Engineer: The target is an SH3 domain-containing protein from Cyanobacteriota, possibly just one domain of it, and the binder is a 63-residue minibinder.

Target sequence: MKALLLATLAALLAVTAKNAQAQALFTPTAEGCAAIIDPAIKTDCQEAYQLRQFYQDEIQDIRTIYQLAELRQSATVWLAPGYGDTSTFDPPARVIVLQQFILADTGEPWIHVRFNPGNYGFIQTSVVE

Starting binder: MRALKLELIGDGRFRVTIRVEDADDFSIDEIKKRLDIDPEAEVTTETDDDGNEYYVIEYTVEQ

Backbone model:
Amino acid sequence: MKALLLATLAALLAVTAKNAQAQALFTPTAEGCAAIIDPAIKTDCQEAYQLRQFYQDEIQDIRTIYQLAELRQSATVWLAPGYGDTSTFDPPARVIVLQQFILADTGEPWIHVRFNPGNYGFIQTSVVE
Amino acid sequence: MRALKLELIGDGRFRVTIRVEDADDFSIDEIKKRLDIDPEAEVTTETDDDGNEYYVIEYTVEQ
């Protein structure tokens, strides 16, 4: 099973558990999300898919991740990728990393995360030590 | 980057918000297509405390 191995992601997150079954089901397409029975996984799938469709001109090089991780250091969380409101999220915290992408305007890597049910956001991974 | 926001507001329900000054009829139609929203879905207008106007569309993704 794939782990988050990029150096900047490893500085930000520690993978704490893998759920290969959930990860294998997590296919952010209209058909893939519709096929999911588990409501929590289905909601995450829909969130990821709607994001891909809505921001299709702003993001590129999308990689599906869907792994539980722990935050290693404080992160600035954006409500939209690269703009809009921000907040600070501090350890100790567990997150689900839904997907990774490159923000087209800057060429910088970002992750799409869930902090709690219904609470999603974006973190730029290149600004992490 | 456009001043757009997409929010999950409930079980499969989403809200998309677009600044009026950043949108035209083509932009709204394109957003509906991207998100597979009914072309006839209601588009409402909201104004924030600073006087900015927004188009708002709430919709449900098929379960």
């Amino acid at each position: 099973m794939k782990a988050l191995l990029l150096a900047t992601l490893a500085a930000l997150l520690a993978v704490t558990a893998k759920n290969a079954q959930a990860q294998a089901l997590f296919t952010p397409t209209a058909e893939g999300c519709a096929a999911i029975i588990d409501p929590a996984i289905k909601t995450d799938c829909q969130e990821a898919y709607q994001l891909r469709q809505f921001y299709q001109d702003e993001i590129q090089d999308i990689r599906t991740i869907y792994q539980l991780a722990e935050l290693r250091q404080s992160a600035t969380v954006w409500l939209a990728p690269g703009y809009g409101d921000t907040s600070t999220f501090d350890p100790p915290a567990r997150v689900i990393v839904l997907q990774q992408f490159i923000l087209a305007d800057t060429g910088e890597p970002w992750i799409h995360v869930r902090f709690n049910p219904g609470n999603y956001g974006f973190i730029q991974t290149s600004v992490v030590e | 980057m456009r001043a757009l926001k997409l929010e999950l507001i409930g079980d499969g329900r989403f809200r998309v918000t677009i600044r009026v000054e950043d949108a035209d009829d083509f932009s709204i139609d394109e957003i509906k297509k991207r998100l597979d929203i009914d072309p006839e879905a209601e588009v409402t207008t909201e104004t924030d405390d600073d006087g900015n106007e927004y188009y708002v569309i709430e919709y449900t993704v098929e379960q």

Where is the site?

Analyst: It spans the target's helical stretch from Lys42 to Glu58 and nearby loops and strands. The starting binder has no reliable placement there. All structures and binding effects here are computed and would need testing in the lab.

Engineer: Should the design with binder mutations F14K, V16G, R34Q and Y59F be considered a gain-of-binding variant?

Analyst: No, it is predicted to lose binding. Neither version docks convincingly, so contacts cannot explain why. The start remains the running best.

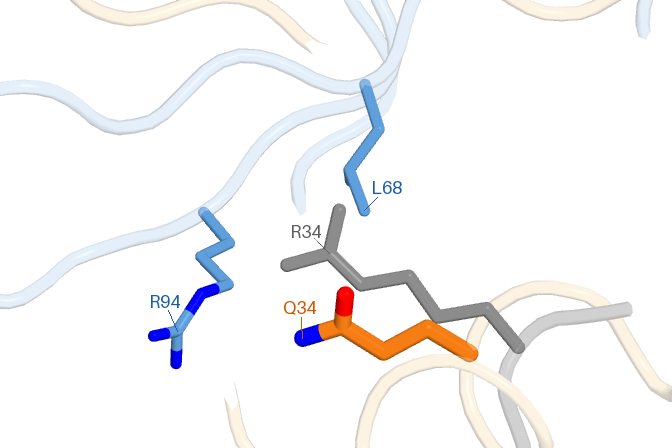
R34Q near target Leu68 and Arg94, with the old binder overlaid on the new pose, the old side chain gray, the new one orange and target residues blue. Each close-up shows one of several predicted models, with close polar atoms joined by dashes; the text follows the consensus of the predictions, so the two can differ.

Engineer: Consider K5R. Does it raise, lower or preserve binding?

Analyst: It preserves predicted binding. The strand keeps its positive charge and the binder still finds no clear position, so the mutation is set aside.

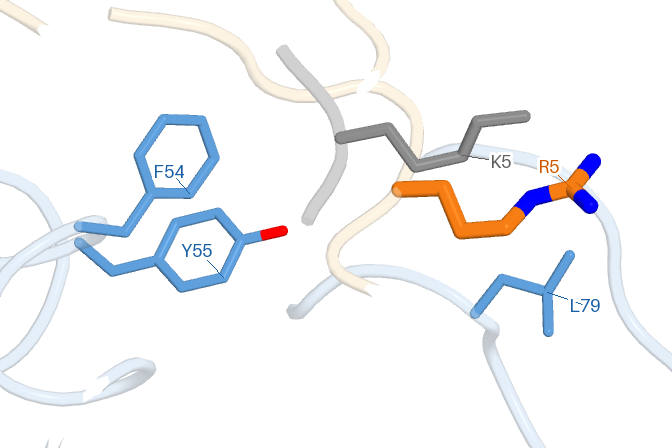
K5R with target Phe54, Tyr55 and Leu79.

Engineer: L8F: keep or toss?

Analyst: Either, as predicted binding is unaffected. An aromatic ring here leaves the placement unresolved, and Leu8 stays.

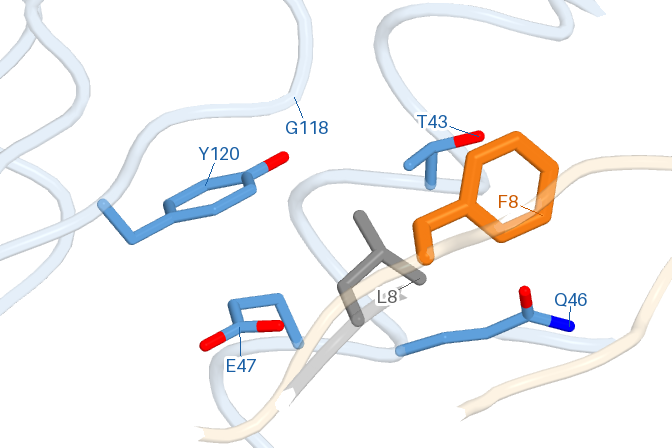
L8F with target Thr43, Glu47 and Tyr120.

Engineer: How does L4Y look?

Analyst: Promising: predicted binding improves, making this the running best. The binder now has a defined pose. Tyr4, in its first strand, makes a backbone hydrogen bond to target Tyr83, rests against Gly84 and hydrogen-bonds to Asp85. Unlike leucine, tyrosine has a polar tip, which may help it engage that loop.

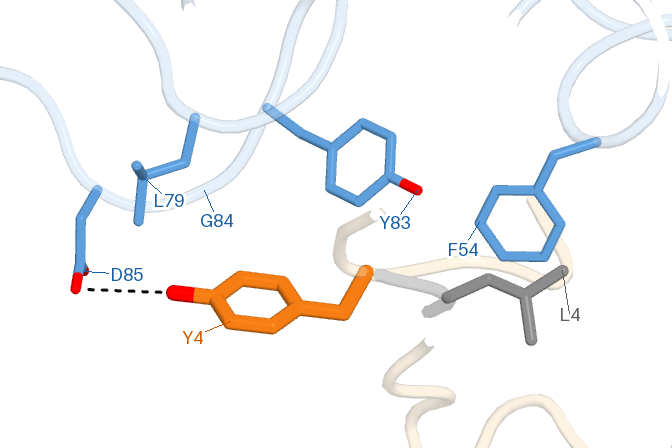
L4Y with target Tyr83, Gly84 and Asp85.

Engineer: Is V61Q a gain-of-binding variant?

Analyst: No, modelled binding falls, and it is dropped. The binder's Val61 sits in a loop against target Gln46 and Gln50, and with glutamine the pose becomes uncertain. A compact nonpolar group probably fits there better than a long polar one.

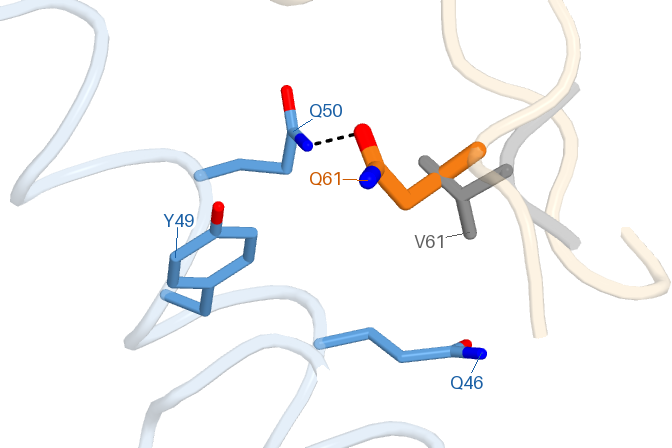
V61Q with target Gln46, Tyr49 and Gln50.

Engineer: What does Y59F alone do?

Analyst: It lowers predicted binding sharply and is discarded. Tyr59, in the binder's fourth strand, lies against target Gln50 and hydrogen-bonds to it. Removing only the hydroxyl leaves no dependable pose, suggesting that this bond helps position the binder.

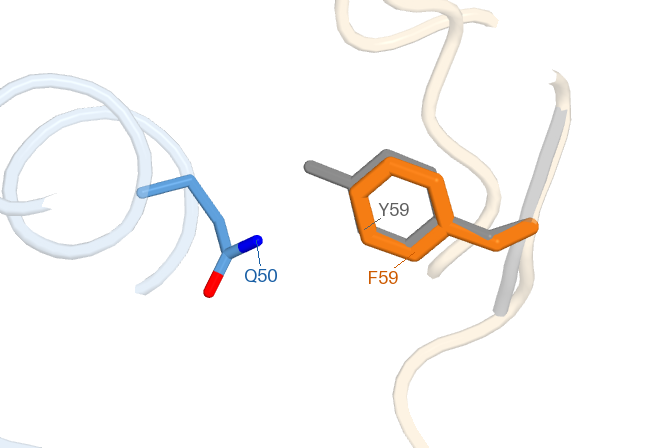
Y59F with target Gln50, the variant overlaid on the earlier pose.

Engineer: A3E, Y4F, K5I and L6D: keep or toss?

Analyst: Toss; predicted binding worsens greatly, and the docking is lost. The binder's Ala3 contacts target Phe54, Tyr55 and Tyr83, Lys5 grazes Phe54, Tyr55 and Leu79, and Leu6 lies against Gln50 and Phe54. Two acids beside this aromatic surface could be costly, as could removing the hydroxyl of the binder's Tyr4, but no mutation is isolated.

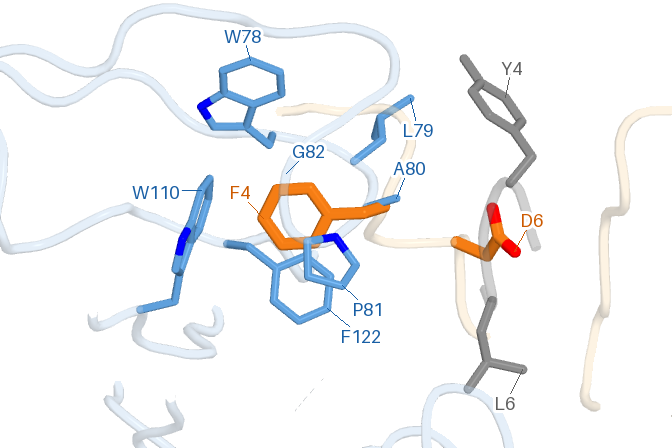
Y4F and L6D with target Trp78, Leu79 and Pro81, the variant overlaid on the earlier pose.

Engineer: How do G12Y, F14S, V16W and R34H look?

Analyst: Poor; modelled binding deteriorates badly, with no trustworthy pose, so none is kept. In the running best, Gly12 skims target Gln46, Phe14 covers Gln46, Glu47 and Gln50, and Val16 meets Phe54. The binder's helical Arg34 hydrogen-bonds to the target's Phe54 backbone and forms a salt bridge with Asp57. A lost ring, added bulk or a lost charge could each be responsible.

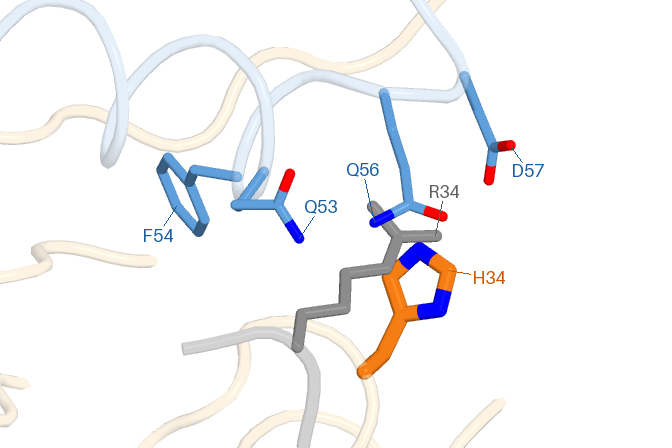
R34H with target Phe54, Gln56 and Asp57, the variant overlaid on the earlier pose.

Engineer: Should Y4R count as a gain?

Analyst: Yes, a large predicted gain, and it becomes the running best. Arg4 gives up tyrosine's contacts with target Gly84 and Asp85 but retains the backbone bond to Tyr83. It adds packing against Phe54, a backbone hydrogen bond to Tyr55 and a salt bridge with Glu58. Arginine seems to suit both features of this patch, offering a long stem to the ring and a positive tip to the acid.

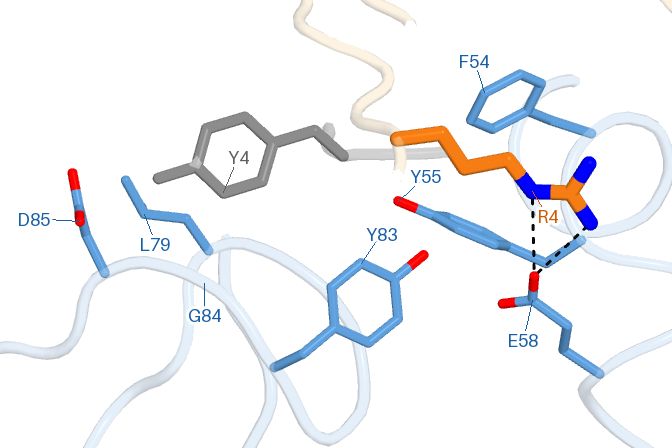
Y4R with target Phe54, Tyr55, Glu58 and Tyr83.

Engineer: Consider L6F, L8F, L35M and Y59H. Which way does binding go?

Analyst: Far down in the prediction, so they are rejected. The binder's Leu6 nestles against target Gln50, Leu51 and Phe54, Leu8 against Thr43 and Tyr120, and Leu35 against Gln50, Gln53 and Phe54. The variant has no settled position. Crowding is plausible, as is losing tyrosine's bond to target Gln50, but the causes cannot be separated.

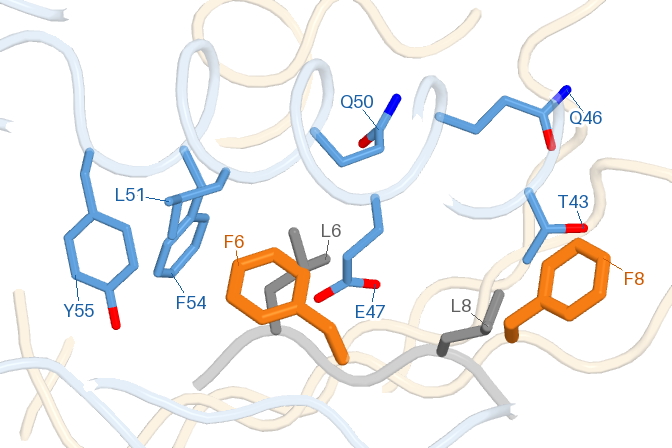
L6F and L8F with target Thr43, Gln50, Leu51 and Phe54.

Engineer: F14L: keep or toss?

Analyst: Toss; expected binding is much worse. Phe14, in the binder's second strand, spreads across target Gln46, Glu47 and Gln50, and leucine fails to sustain the pose. Even polar side chains have carbon stems to pack against, and a broad ring probably covers them better.

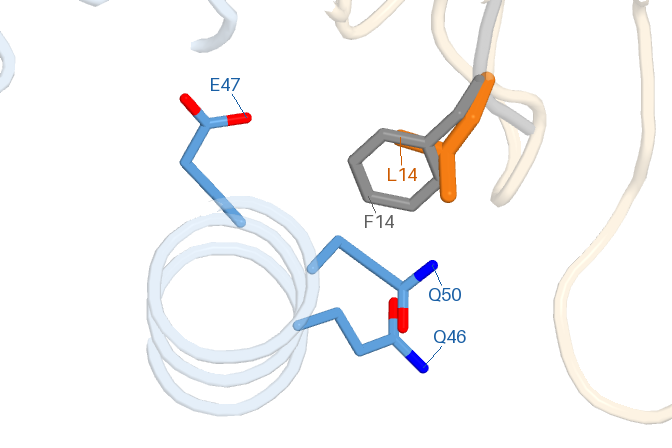
F14L with target Gln46, Glu47 and Gln50, the variant overlaid on the earlier pose.

Engineer: How do R4K, L8H, R34Y and Y59F look?

Analyst: Poor; predicted binding drops steeply and the placement is unclear, so the running best stands. These replace both arginines that pair with target Asp57 and Glu58, the leucine against Thr43 and Tyr120, and the tyrosine bonded to Gln50. Y59F is damaging alone, so this says little about whether lysine can replace the binder's Arg4.

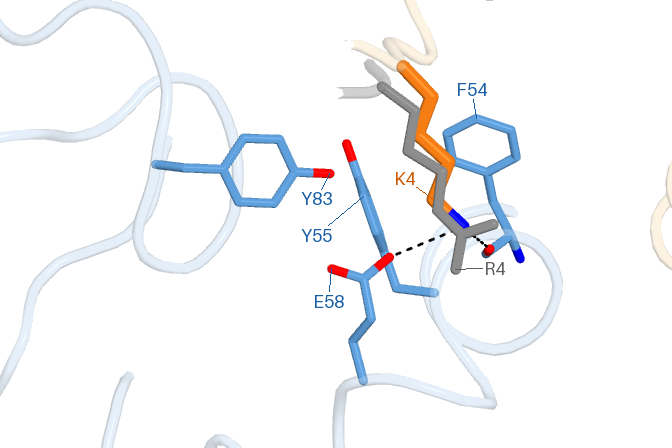
R4K with target Phe54, Tyr55, Glu58 and Tyr83.

Engineer: Does D29E gain binding?

Analyst: No, it is predicted to be neutral. Neither acid at this position in the binder's helix has a lasting contact with the target, and Asp29 stays.

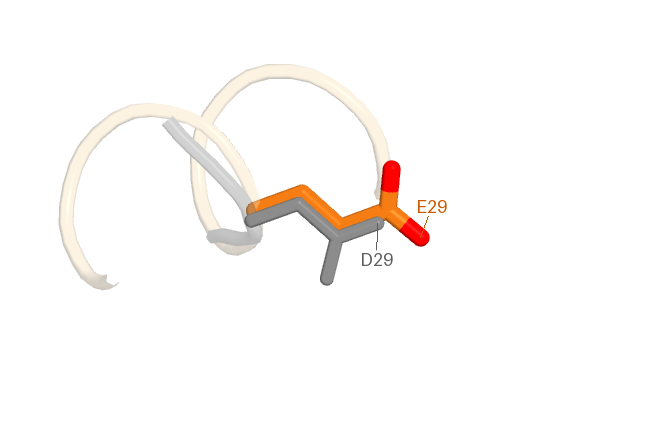
D29E, with no target residue close enough to draw.

Engineer: Does M1K raise, lower or preserve binding?

Analyst: It preserves modelled binding. Neither residue at the binder's tip engages the target consistently in this design, and Met1 remains.

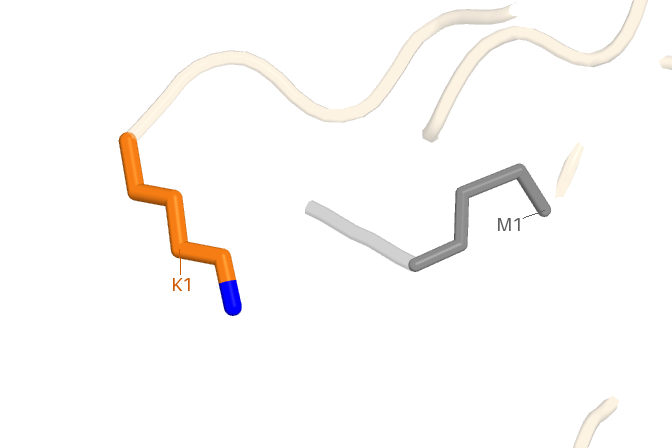
M1K, with the old binder overlaid on the new pose and no target residue close enough to draw.

Engineer: A3G, K5R, L8M and D11P: keep or toss?

Analyst: Keep; predicted binding improves, giving a new running best. Gly3 brushes target Tyr83 as alanine does. Arg5 rests on Leu79, where lysine only grazes Phe54 and Tyr55. Met8 adds Glu47 to leucine's contacts with Thr43 and Tyr120, and Pro11 makes a new, faint contact with Thr43. The backbone bond to target Tyr55 shifts from the binder's Arg4 to Leu6. Longer side chains may extend the packing, though credit belongs to the group.

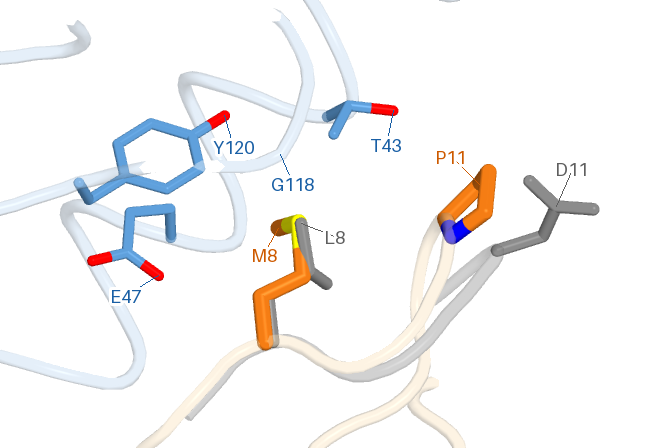
L8M and D11P with target Thr43, Glu47 and Tyr120.

Engineer: How does S27T look?

Analyst: Unremarkable, with predicted binding unchanged. Neither serine nor threonine in the binder's helix holds a target contact, so the design is not adopted.

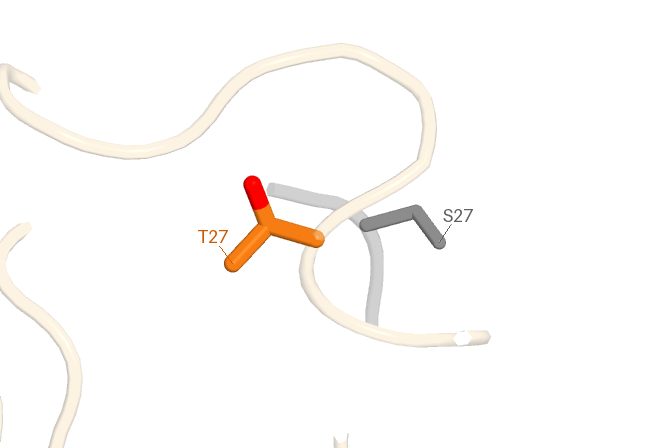
S27T, with no target residue close enough to draw.

Engineer: Is the design with T17E, S27T, K33S and D36E a gain-of-binding variant?

Analyst: Yes, it gains predicted binding and becomes the running best. None of these positions has a persistent target contact before or after. Elsewhere, the binder's Met1 settles against target Tyr55, and its Arg5 reaches Ala80. Its Arg4 regains the backbone bond to Tyr55 from Leu6 and loses the one to Tyr83. The effect seems indirect, and the contacts don't reveal which mutation causes it.

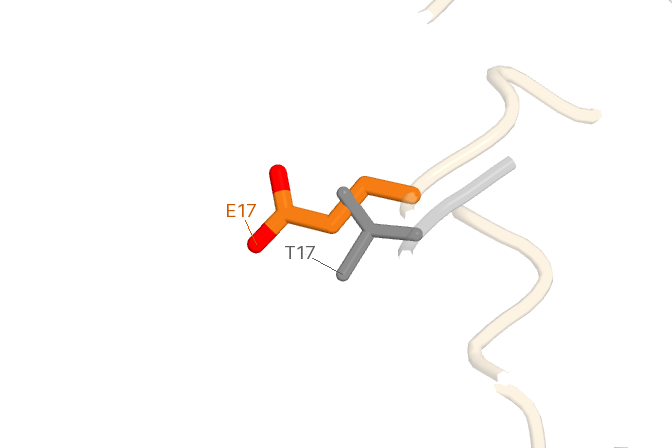
T17E, with no target residue close enough to draw.

Engineer: Consider G3A, R5K, V61P and E62V. What happens to binding?

Analyst: It falls heavily in the prediction, and they are discarded. In the running best, Gly3 skims target Tyr83, Arg5 lies against Leu79 and Ala80, Val61 meets Gln50, and Glu62 has no regular partner. The variant no longer docks reliably. The binder's Ala3 and Lys5 both appear in earlier docked designs, which casts suspicion on the other two mutations without proving it.

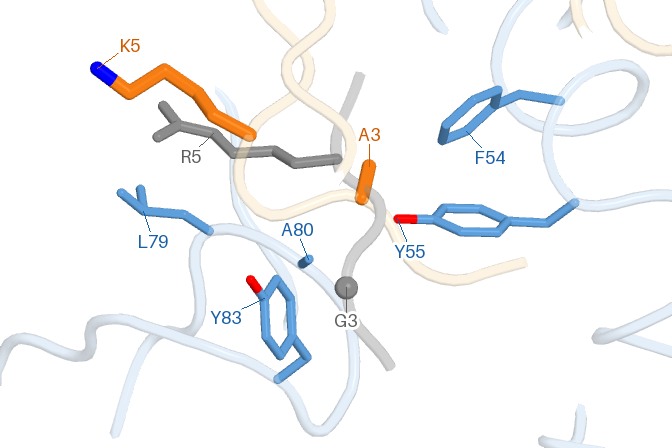
G3A and R5K with target Leu79, Ala80 and Tyr83, the variant overlaid on the earlier pose.

Engineer: Which design is best overall?

Analyst: The one carrying A3G, L4R, K5R, L8M, D11P, T17E, S27T, K33S and D36E relative to the start. Its predicted binding is far better, and its interface is modelled with confidence.

Final binder: MRGRRLEMIGPGRFRVEIRVEDADDFTIDEIKSRLEIDPEAEVTTETDDDGNEYYVIEYTVEQ

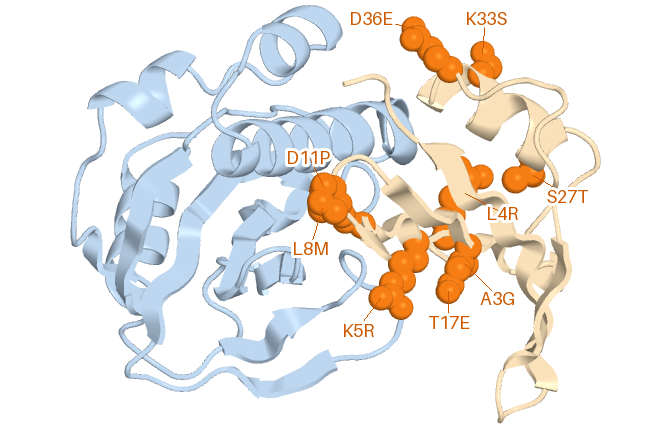
The whole final complex, with the target pale blue, the binder pale orange and side chains that differ from the start as orange spheres.

Engineer: What does this target want from a binder?

Analyst: The predictions favor surrounding target Phe54 with aliphatic side chains, here Leu6, Val16, Ile31 and Leu35. They favor arginines at binder positions 4 and 34, pairing with target Asp57 and Glu58, although the binder's Glu30 remains close to the like-charged Asp57. Around target Gln50, they favor an aromatic ring at binder position 14, tyrosine's hydroxyl at 59 and a compact valine at 61. The binder's Met1, Arg5 and Met8 extend the packing toward target Tyr55, Leu79 and Tyr120, respectively.

The clearest things to avoid in the binder are shrinking Phe14, removing Tyr59's hydroxyl and putting a long polar residue at 61. Acids or extra bulk beside target Phe54 also look unfavorable, though that evidence comes only from combined mutations.